Single substitutions in a minibinder designed against an archaeal acetyltransferase

The target was ribosomal protein S18-alanine N-acetyltransferase from a Candidatus Bathyarchaeota archaeon, possibly a single domain of the protein.

Target sequence: MMQSDLNLLRIVKCQGRHIREVCDIEYKSFSNPFPEEYLIELFRMFPETFLVAELDGQTVGYLVASISGRRAHIISLAVDEKFRGRHVGSILLQTIIDNLKVNGVEEILLEVRLDNIAARRLYEKFGFEAAGDLRGYYEDGGDAALYRLRIY

Starting sequence of the 65-residue minibinder: MERRAVRLIKKKYRKKLKLNGNSSSYEERQRVFVRLLLAFLQLFESGKVDEDNIEDVVDELVQRQ

Computed backbone of the complex, before any changes:
Amino acid sequence: MMQSDLNLLRIVKCQGRHIREVCDIEYKSFSNPFPEEYLIELFRMFPETFLVAELDGQTVGYLVASISGRRAHIISLAVDEKFRGRHVGSILLQTIIDNLKVNGVEEILLEVRLDNIAARRLYEKFGFEAAGDLRGYYEDGGDAALYRLRIY
Amino acid sequence: MERRAVRLIKKKYRKKLKLNGNSSSYEERQRVFVRLLLAFLQLFESGKVDEDNIEDVVDELVQRQ
């Protein structure tokens, strides 16, 4: 009980026990969320690049990336609304970039809403560069930017 | 690409079910939806999907169901 009062953010690989909380975050974060069964399959396919952020034993965010050869794609990055502004997204992103470098990845791709200025600034801080615009990418008709990080 | 695939598959698969008068259960439809997402992911991982062909790829996948 008192151990959970420690205010310590940790990034860990996803375990089966996290899946329900990841699904809850996914459903709160996206208008067309991935079904839980798909998240389970991603967990099985990409166990090394499916990361969970824990704060005091509570799942507060997650990130899953795929790897194909020397290219990786961040499939999803989401942070529980209650915990935004506490560097959770930044720490998840830094952790996956470090992991992918060790695995020989040379290029990381992601998509982000054009109107999500904060997320775009975060990605640019990590060295991502805009690589294209994707019209009508989101269900509400919103556009996305394709971002790329090259790892040399 | 996975986010766009979710939207496109959901839209196109629902349209196919409506046109064919499908009586499948919710659980069966969810299993097909997940299977389509996994098939899409495999094509994406093999370099066969880009922003120019994604709608055609999704059309092909949905048509096979």
């Amino acid at each position: 009980m008192m151990q959970s009062d420690l205010n310590l953010l940790r990034i860990v690989k996803c375990q089966g026990r996290h899946i329900r909380e990841v699904c809850d975050i996914e459903y709160k974060s996206f208008s067309n969320p991935f079904p839980e069964e798909y998240l389970i399959e991603l967990f099985r396919m990409f166990p090394e690049t499916f990361l969970v952020a824990e704060l005091d034993g509570q799942t507060v965010g997650y990130l899953v990336a795929s790897i194909s050869g020397r290219r990786a794609h961040i499939i999803s990055l989401a942070v529980d609304e209650k915990f935004r502004g506490r560097h959770v997204g930044s720490i998840l992103l830094q952790t996956i970039i470090d992991n992918l470098k060790v695995n020989g990845v040379e290029e990381i791709l992601l998509e982000v809403r054009l109107d999500n200025i904060a997320a775009r600034r975060l990605y640019e801080k990590f060295g991502f560069e805009a690589a294209g615009d994707l019209r009508g990418y989101y269900e509400d008709g919103g556009d996305a930017a394709l971002y790329r990080l090259r790892i040399y | 690409m996975e986010r766009r695939a979710v939207r496109l598959i959901k839209k196109k698969y629902r349209k196919k079910l409506k046109l064919n008068g499908n009586s499948s259960s919710y659980e069966e439809r969810q299993r097909v939806f997940v299977r389509l997402l996994l098939a899409f992911l495999q094509l994406f991982e093999s370099g066969k999907v880009d922003e120019d062909n994604i709608e055609d790829v999704v059309d092909e996948l949905v048509q096979r169901q």

The site on the target included a loop spanning Phe30 to Pro35, a second loop spanning Gly136 to Glu139, a helical surface from Glu37 to Met45, and strands bearing Ser66, Ser68, His73 and Ile75. The binder faced the two loops mainly with its first helix, and the helical surface and neighbouring strands with its second. All structures and effects on binding described here were computed rather than measured, and may be mistaken.

In round 1, the binder substitution V6P had a strongly negative predicted effect. Val6, in the first helix, had rested against target Asn32 and Phe34, whereas the proline variant could not be placed reliably on the target. Proline lacks the amide hydrogen used in helical hydrogen bonding, so it probably distorted the helix.

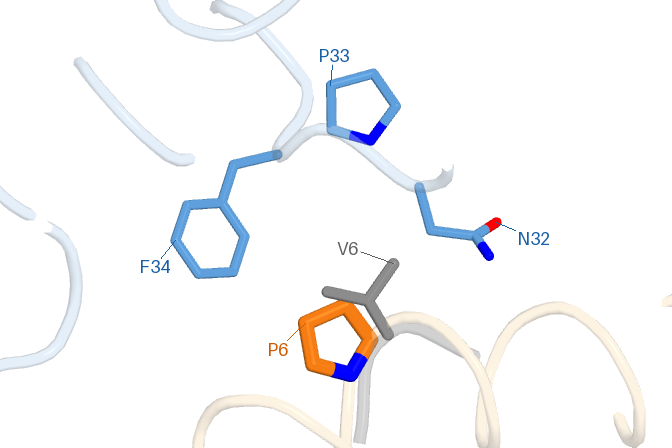
V6P overlaid on the earlier pose beside target Asn32, Pro33 and Phe34, with the old side chain in gray, the new one in orange and target residues in blue. Only one of the repeated predictions is pictured each time, with dashes for its possible hydrogen bonds; only those that persist from model to model count as bonds in the text.

Round 2 introduced K10Y, which was far inferior to the working design by the score. Lys10 had donated a hydrogen bond from the first helix to target Asn32, and with tyrosine the binding mode became uncertain. A rigid aromatic ring may have been unable to follow the path of the flexible lysine.

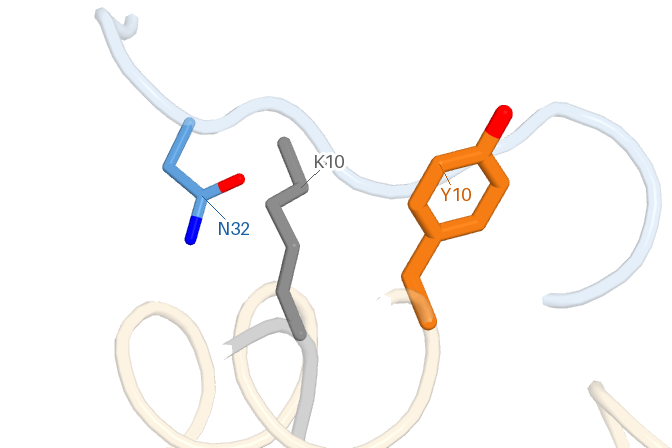
K10Y beside target Asn32.

R7A, in round 3, was expected to reduce affinity. Arg7 of the first helix had hydrogen-bonded to the backbone of target Tyr137 and lain against Tyr138 and Glu139, of which alanine reached only Glu139. Elsewhere, binder Leu41 gained packing, but binder Glu45 lost its backbone hydrogen bond to target Ser68, and binder Glu51 approached the like-charged target Glu111. The looser hold on the loop was the likeliest cost.

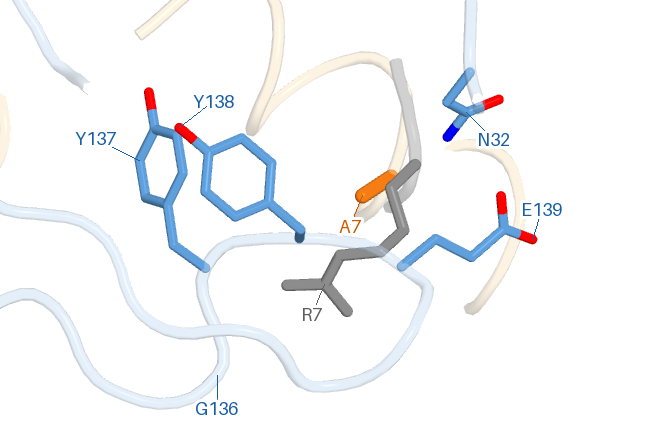
R7A with target Asn32 and Gly136 to Glu139.

In round 4, R3K was expected to hurt binding greatly. Arg3, also in the first helix, had formed a salt bridge with target Glu26 and a hydrogen bond with Ser76 while nestling among Phe30, Phe34 and Tyr137. Lysine kept the charge but yielded no dependable model of the complex, suggesting that this pocket needed the flat guanidinium group and its wider hydrogen-bonding capacity.

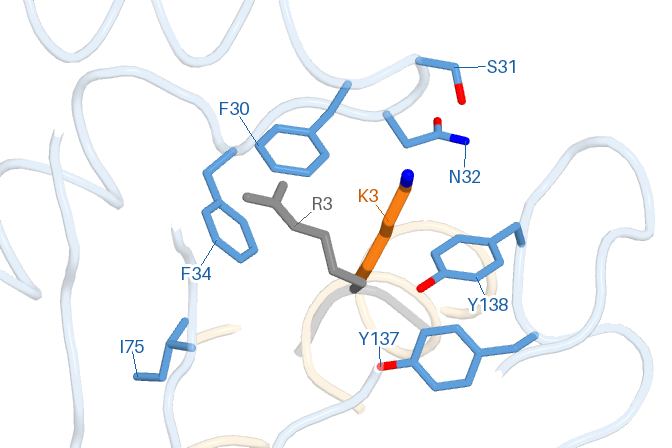
R3K superimposed on the earlier pose, among target residues including Phe30, Phe34, Ile75 and Tyr137.

The predicted effect of R3F in round 5 was strongly negative. Phenylalanine offered a flat surface to the aromatic neighbours of Arg3 but could not replace its bonds to target Glu26 and Ser76, and the binder's position was again poorly defined. Together with the lysine result, this implied that neither charge nor flatness sufficed alone.

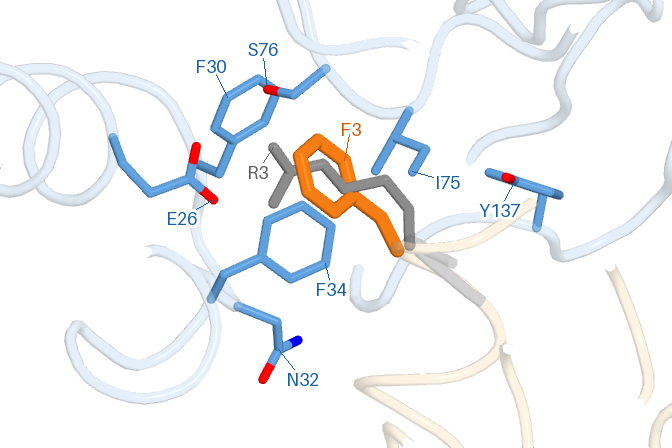
R3F superimposed on the earlier pose, among target residues including Glu26, Phe30, Phe34 and Ser76.

Round 6 tested E45M, which was expected to enhance affinity and became part of the working design. Glu45, in the second helix, had hydrogen-bonded to target Ser66. Methionine gave up that bond, kept the packing and backbone hydrogen bond at Ser68, and added packing against Phe46 and Ser66. An uncharged, flexible side chain plausibly suited the surface beside target Phe46 better than a carboxylate did.

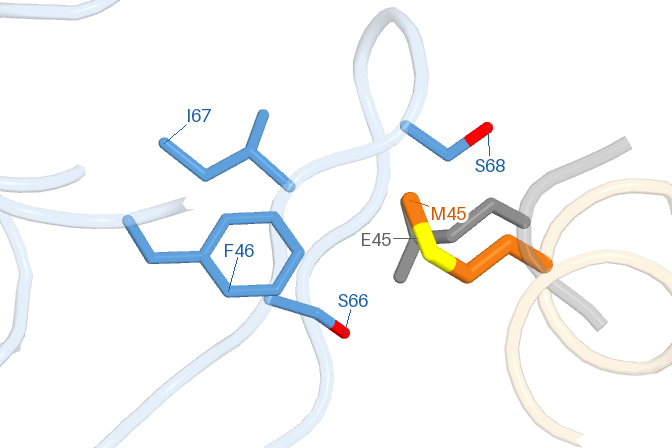
E45M with target Phe46, Ser66, Ile67 and Ser68.

L37E followed in round 7 and was far inferior by the score. Leu37 of the second helix had covered target Pro35 and Tyr38, while the glutamate variant had no trustworthy placement. Holding a charge against these rings would probably have stripped it of water without supplying a compensating partner.

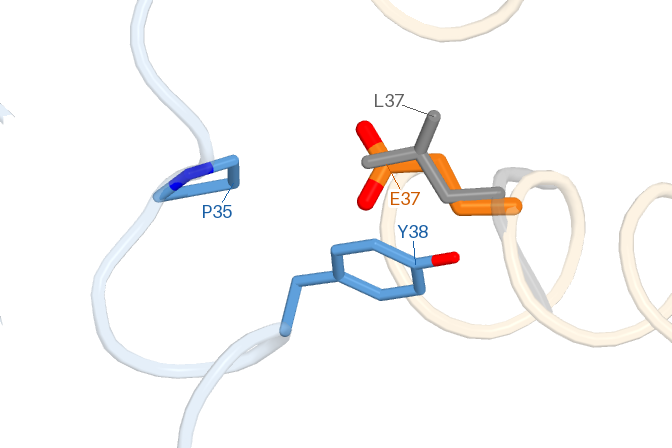
L37E with target Pro35 and Tyr38.

In round 8, M45R was expected to reduce affinity sharply. Arginine lost the methionine's contacts with target Phe46, Ser66 and Ser68 and leaned instead on the target's own Met45. Packing also shifted along the second helix: binder Val34, Leu41 and Phe44 parted from target Tyr38, Phe46 and His73, respectively, although Leu41 found new neighbours. As with glutamate, charge seemed a poor match for this position.

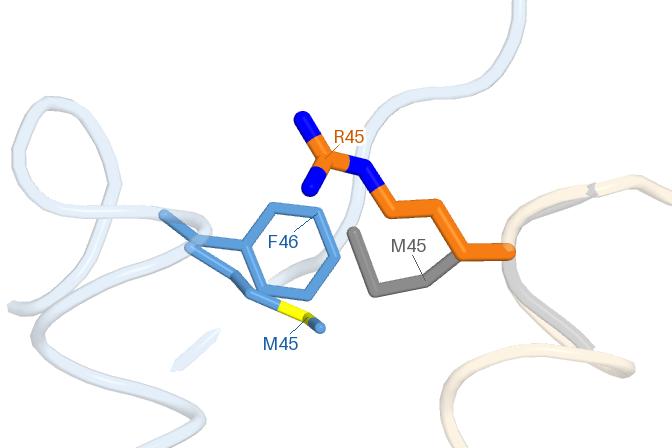
M45R near target Met45 and Phe46, with the earlier binder laid onto the new pose.

Round 9 brought R4D, with a negative predicted effect. In the working design, Arg4 of the first helix touched target Tyr137 and hydrogen-bonded to the backbone of Arg135. Aspartate retained only the Tyr137 contact, and binder Met45 stopped packing against target Ser68. The short carboxylate could not donate a hydrogen bond to a backbone carbonyl, which may account for the decline.

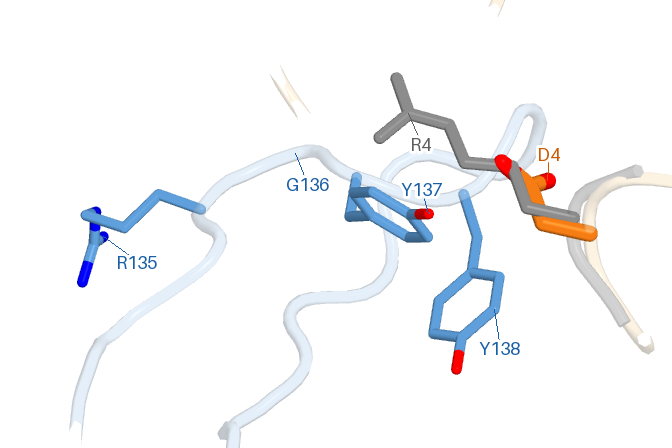
R4D alongside target Arg135 to Tyr138.

E2R, in round 10, was expected to hurt binding. Glu2, at the start of the first helix, had lain against target Phe34 and Ile75. Arginine kept only Ile75, although binder Arg3 gained contact with target Tyr138. A long cationic side chain may have fitted poorly here, particularly next to the binder's Arg3 and Arg4.

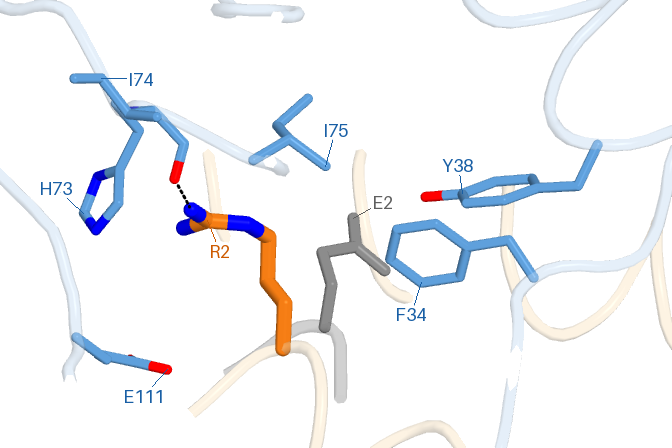
E2R among target residues including Phe34, His73, Ile75 and Glu111.

In round 11, V6F was superior by the score and was carried forward alongside E45M. Valine had reached target Asn32 and Phe34, and phenylalanine extended this coverage to Pro33 and Pro35. Binder Phe33 and Leu37 lost contact with target Pro35 in turn. Aromatic rings associate well with proline and with one another, so the broader fit to this loop apparently outweighed those losses.

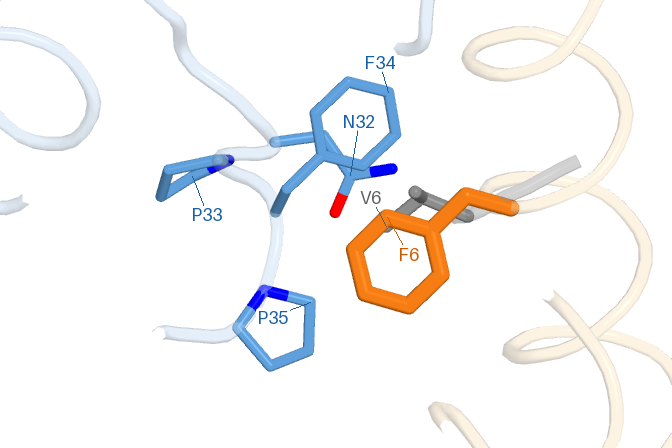
V6F against target Asn32, Pro33, Phe34 and Pro35.

The predicted effect of E2F in round 12 was neutral, and glutamate was retained. By then Glu2 hydrogen-bonded to target His73 as well as touching Phe34 and Ile75, whereas phenylalanine sat against His73 and Ile75. Nonpolar contact may have offset the lost bond. Neither the negative charge nor the Phe34 contact therefore appeared essential at this position.

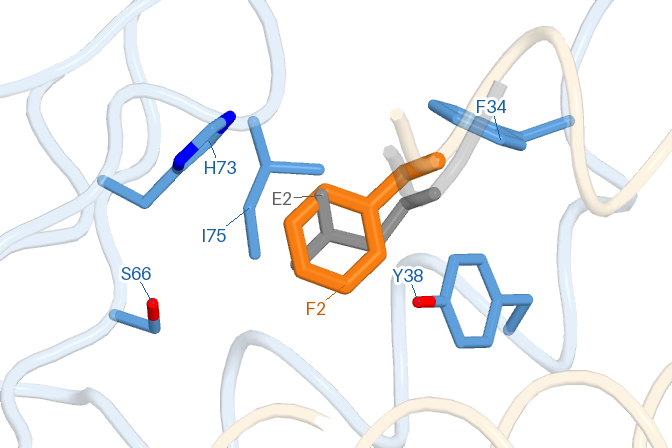
E2F with target Phe34, Tyr38, Ser66, His73 and Ile75.

Round 13 examined F44V, which was about equal by the score and was not adopted. Phe44 of the second helix had rested on target His73. Valine only grazed His73 and Ser68, and the hydrogen bond from binder Glu2 to His73 disappeared. These interactions with the histidine seemed to contribute little.

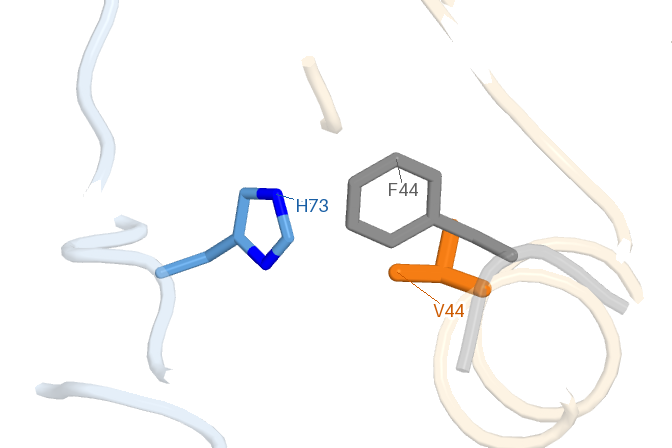
F44V beside target His73.

L38V, in round 14, was expected to reduce affinity greatly. Both side chains contacted target Tyr38 and Glu41 from the second helix, and the only loss was between binder Val34 and target Pro35. The contacts did not explain so large an effect, though valine's shorter reach and lower helix propensity may have contributed.

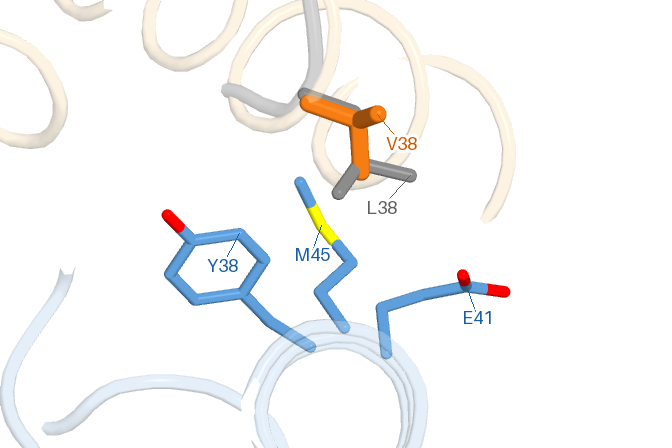
L38V with target Tyr38, Glu41 and Met45.

In round 15, E51H was expected neither to help nor to hurt appreciably, and the working design was unchanged. Glutamate and histidine each touched target Leu134 from a binder loop, suggesting that this contact did not depend on a negative charge.

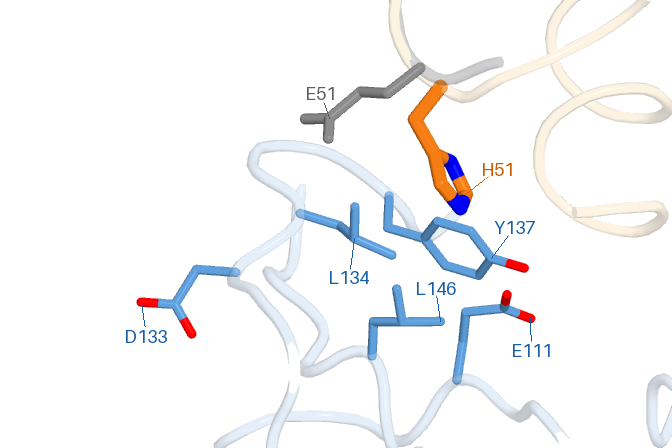
E51H among target residues including Glu111, Asp133 and Leu134.

The M1R variant of round 16 was far inferior by the score. Like methionine, arginine at the binder's N-terminus made backbone hydrogen bonds to target Glu111 and Tyr137, so the contacts left the result unexplained.

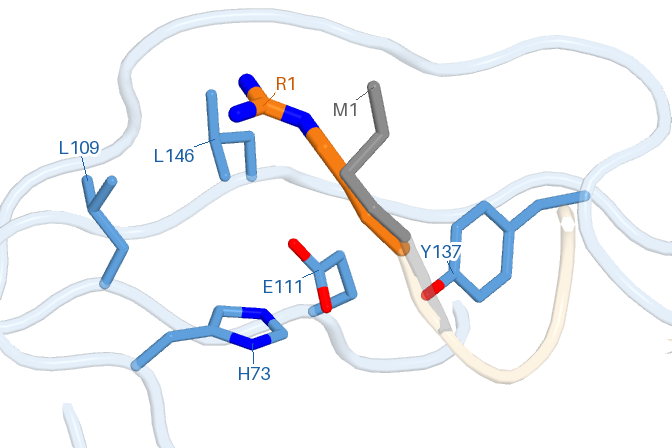
M1R with target His73, Leu109, Glu111, Tyr137 and Leu146.

Round 17 introduced M45Y, whose predicted effect was strongly negative. Binder Met45 at this stage lay against target Phe46 and made a backbone hydrogen bond to Ser68. Tyrosine touched Phe46 and Ser66 but lacked that bond. Its rigid bulk may have displaced the backbone, which would mean that being uncharged was not enough here.

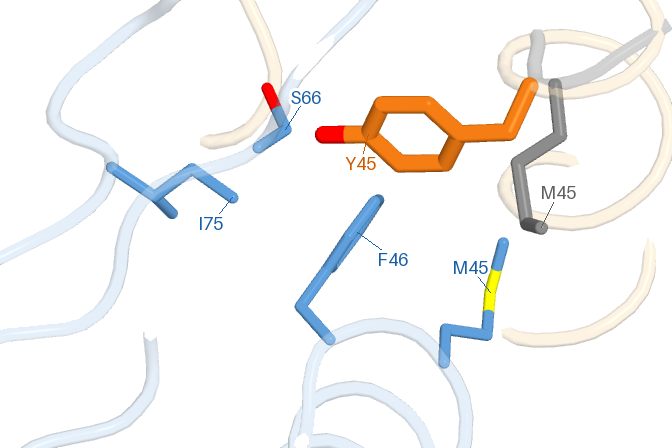
M45Y near target Met45, Phe46, Ser66 and Ile75, with the earlier binder laid onto the new pose.

In round 18, L41Y was expected to hurt binding severely. Tyrosine preserved the contacts of this second-helix leucine with target Met45 and Phe46 and also reached Ser66. However, binder Met45, one helical turn away, lost both its packing against Phe46 and its backbone hydrogen bond to Ser68. The larger ring probably crowded out its neighbour.

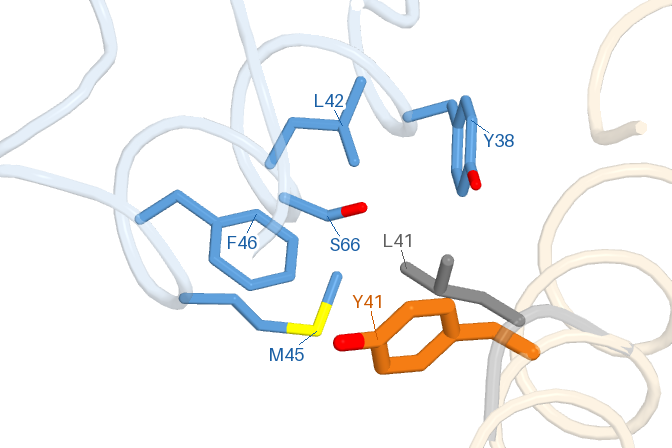
L41Y with target Tyr38, Leu42, Met45, Phe46 and Ser66.

The best design overall thus carried E45M and V6F. It was far superior to the starting design by the score, and its interface was modelled with confidence.

Final sequence: MERRAFRLIKKKYRKKLKLNGNSSSYEERQRVFVRLLLAFLQLFMSGKVDEDNIEDVVDELVQRQ

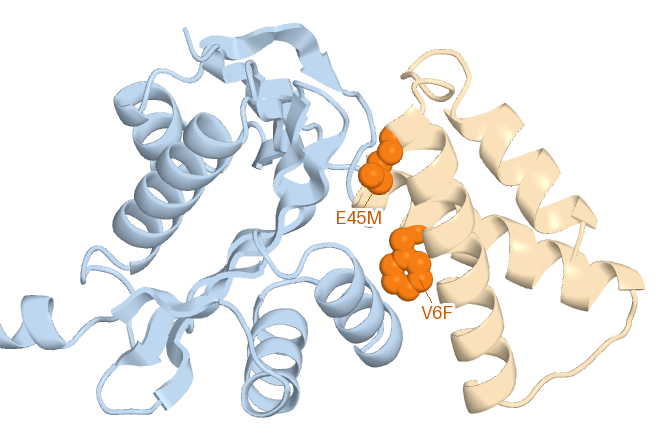
The whole final complex, with the target in pale blue, the binder in pale orange and the side chains introduced by V6F and E45M as orange spheres.

On the binder's first helix, the predictions favoured arginine at position 3, where it paired with target Glu26 and Ser76 in an aromatic pocket, and an aromatic ring at position 6 to cover target Asn32 to Pro35. They also favoured long hydrogen-bond donors: Arg4 and Arg7 along the target loop around Tyr137, and Lys10 at target Asn32. Methionine was preferred to arginine at position 1. On the second helix, they favoured leucines at positions 37, 38 and 41 against the target surface from Tyr38 to Phe46, and a flexible, nonpolar methionine at 45 that preserved the backbone hydrogen bond to target Ser68.

Binder positions 2, 44 and 51 were more permissive, accepting phenylalanine, valine and histidine, respectively, without predicted gain. The predictions argued against proline at 6, lysine or phenylalanine at 3, arginine at 2, charge at 37 or 45, and tyrosine at 10, 41 or 45. They likewise disfavoured the shorter replacements tried at 4, 7 and 38. Added bulk was favoured over the target's proline-containing loop, but not where it appeared to disturb the fit beside target Phe46 and Ser68.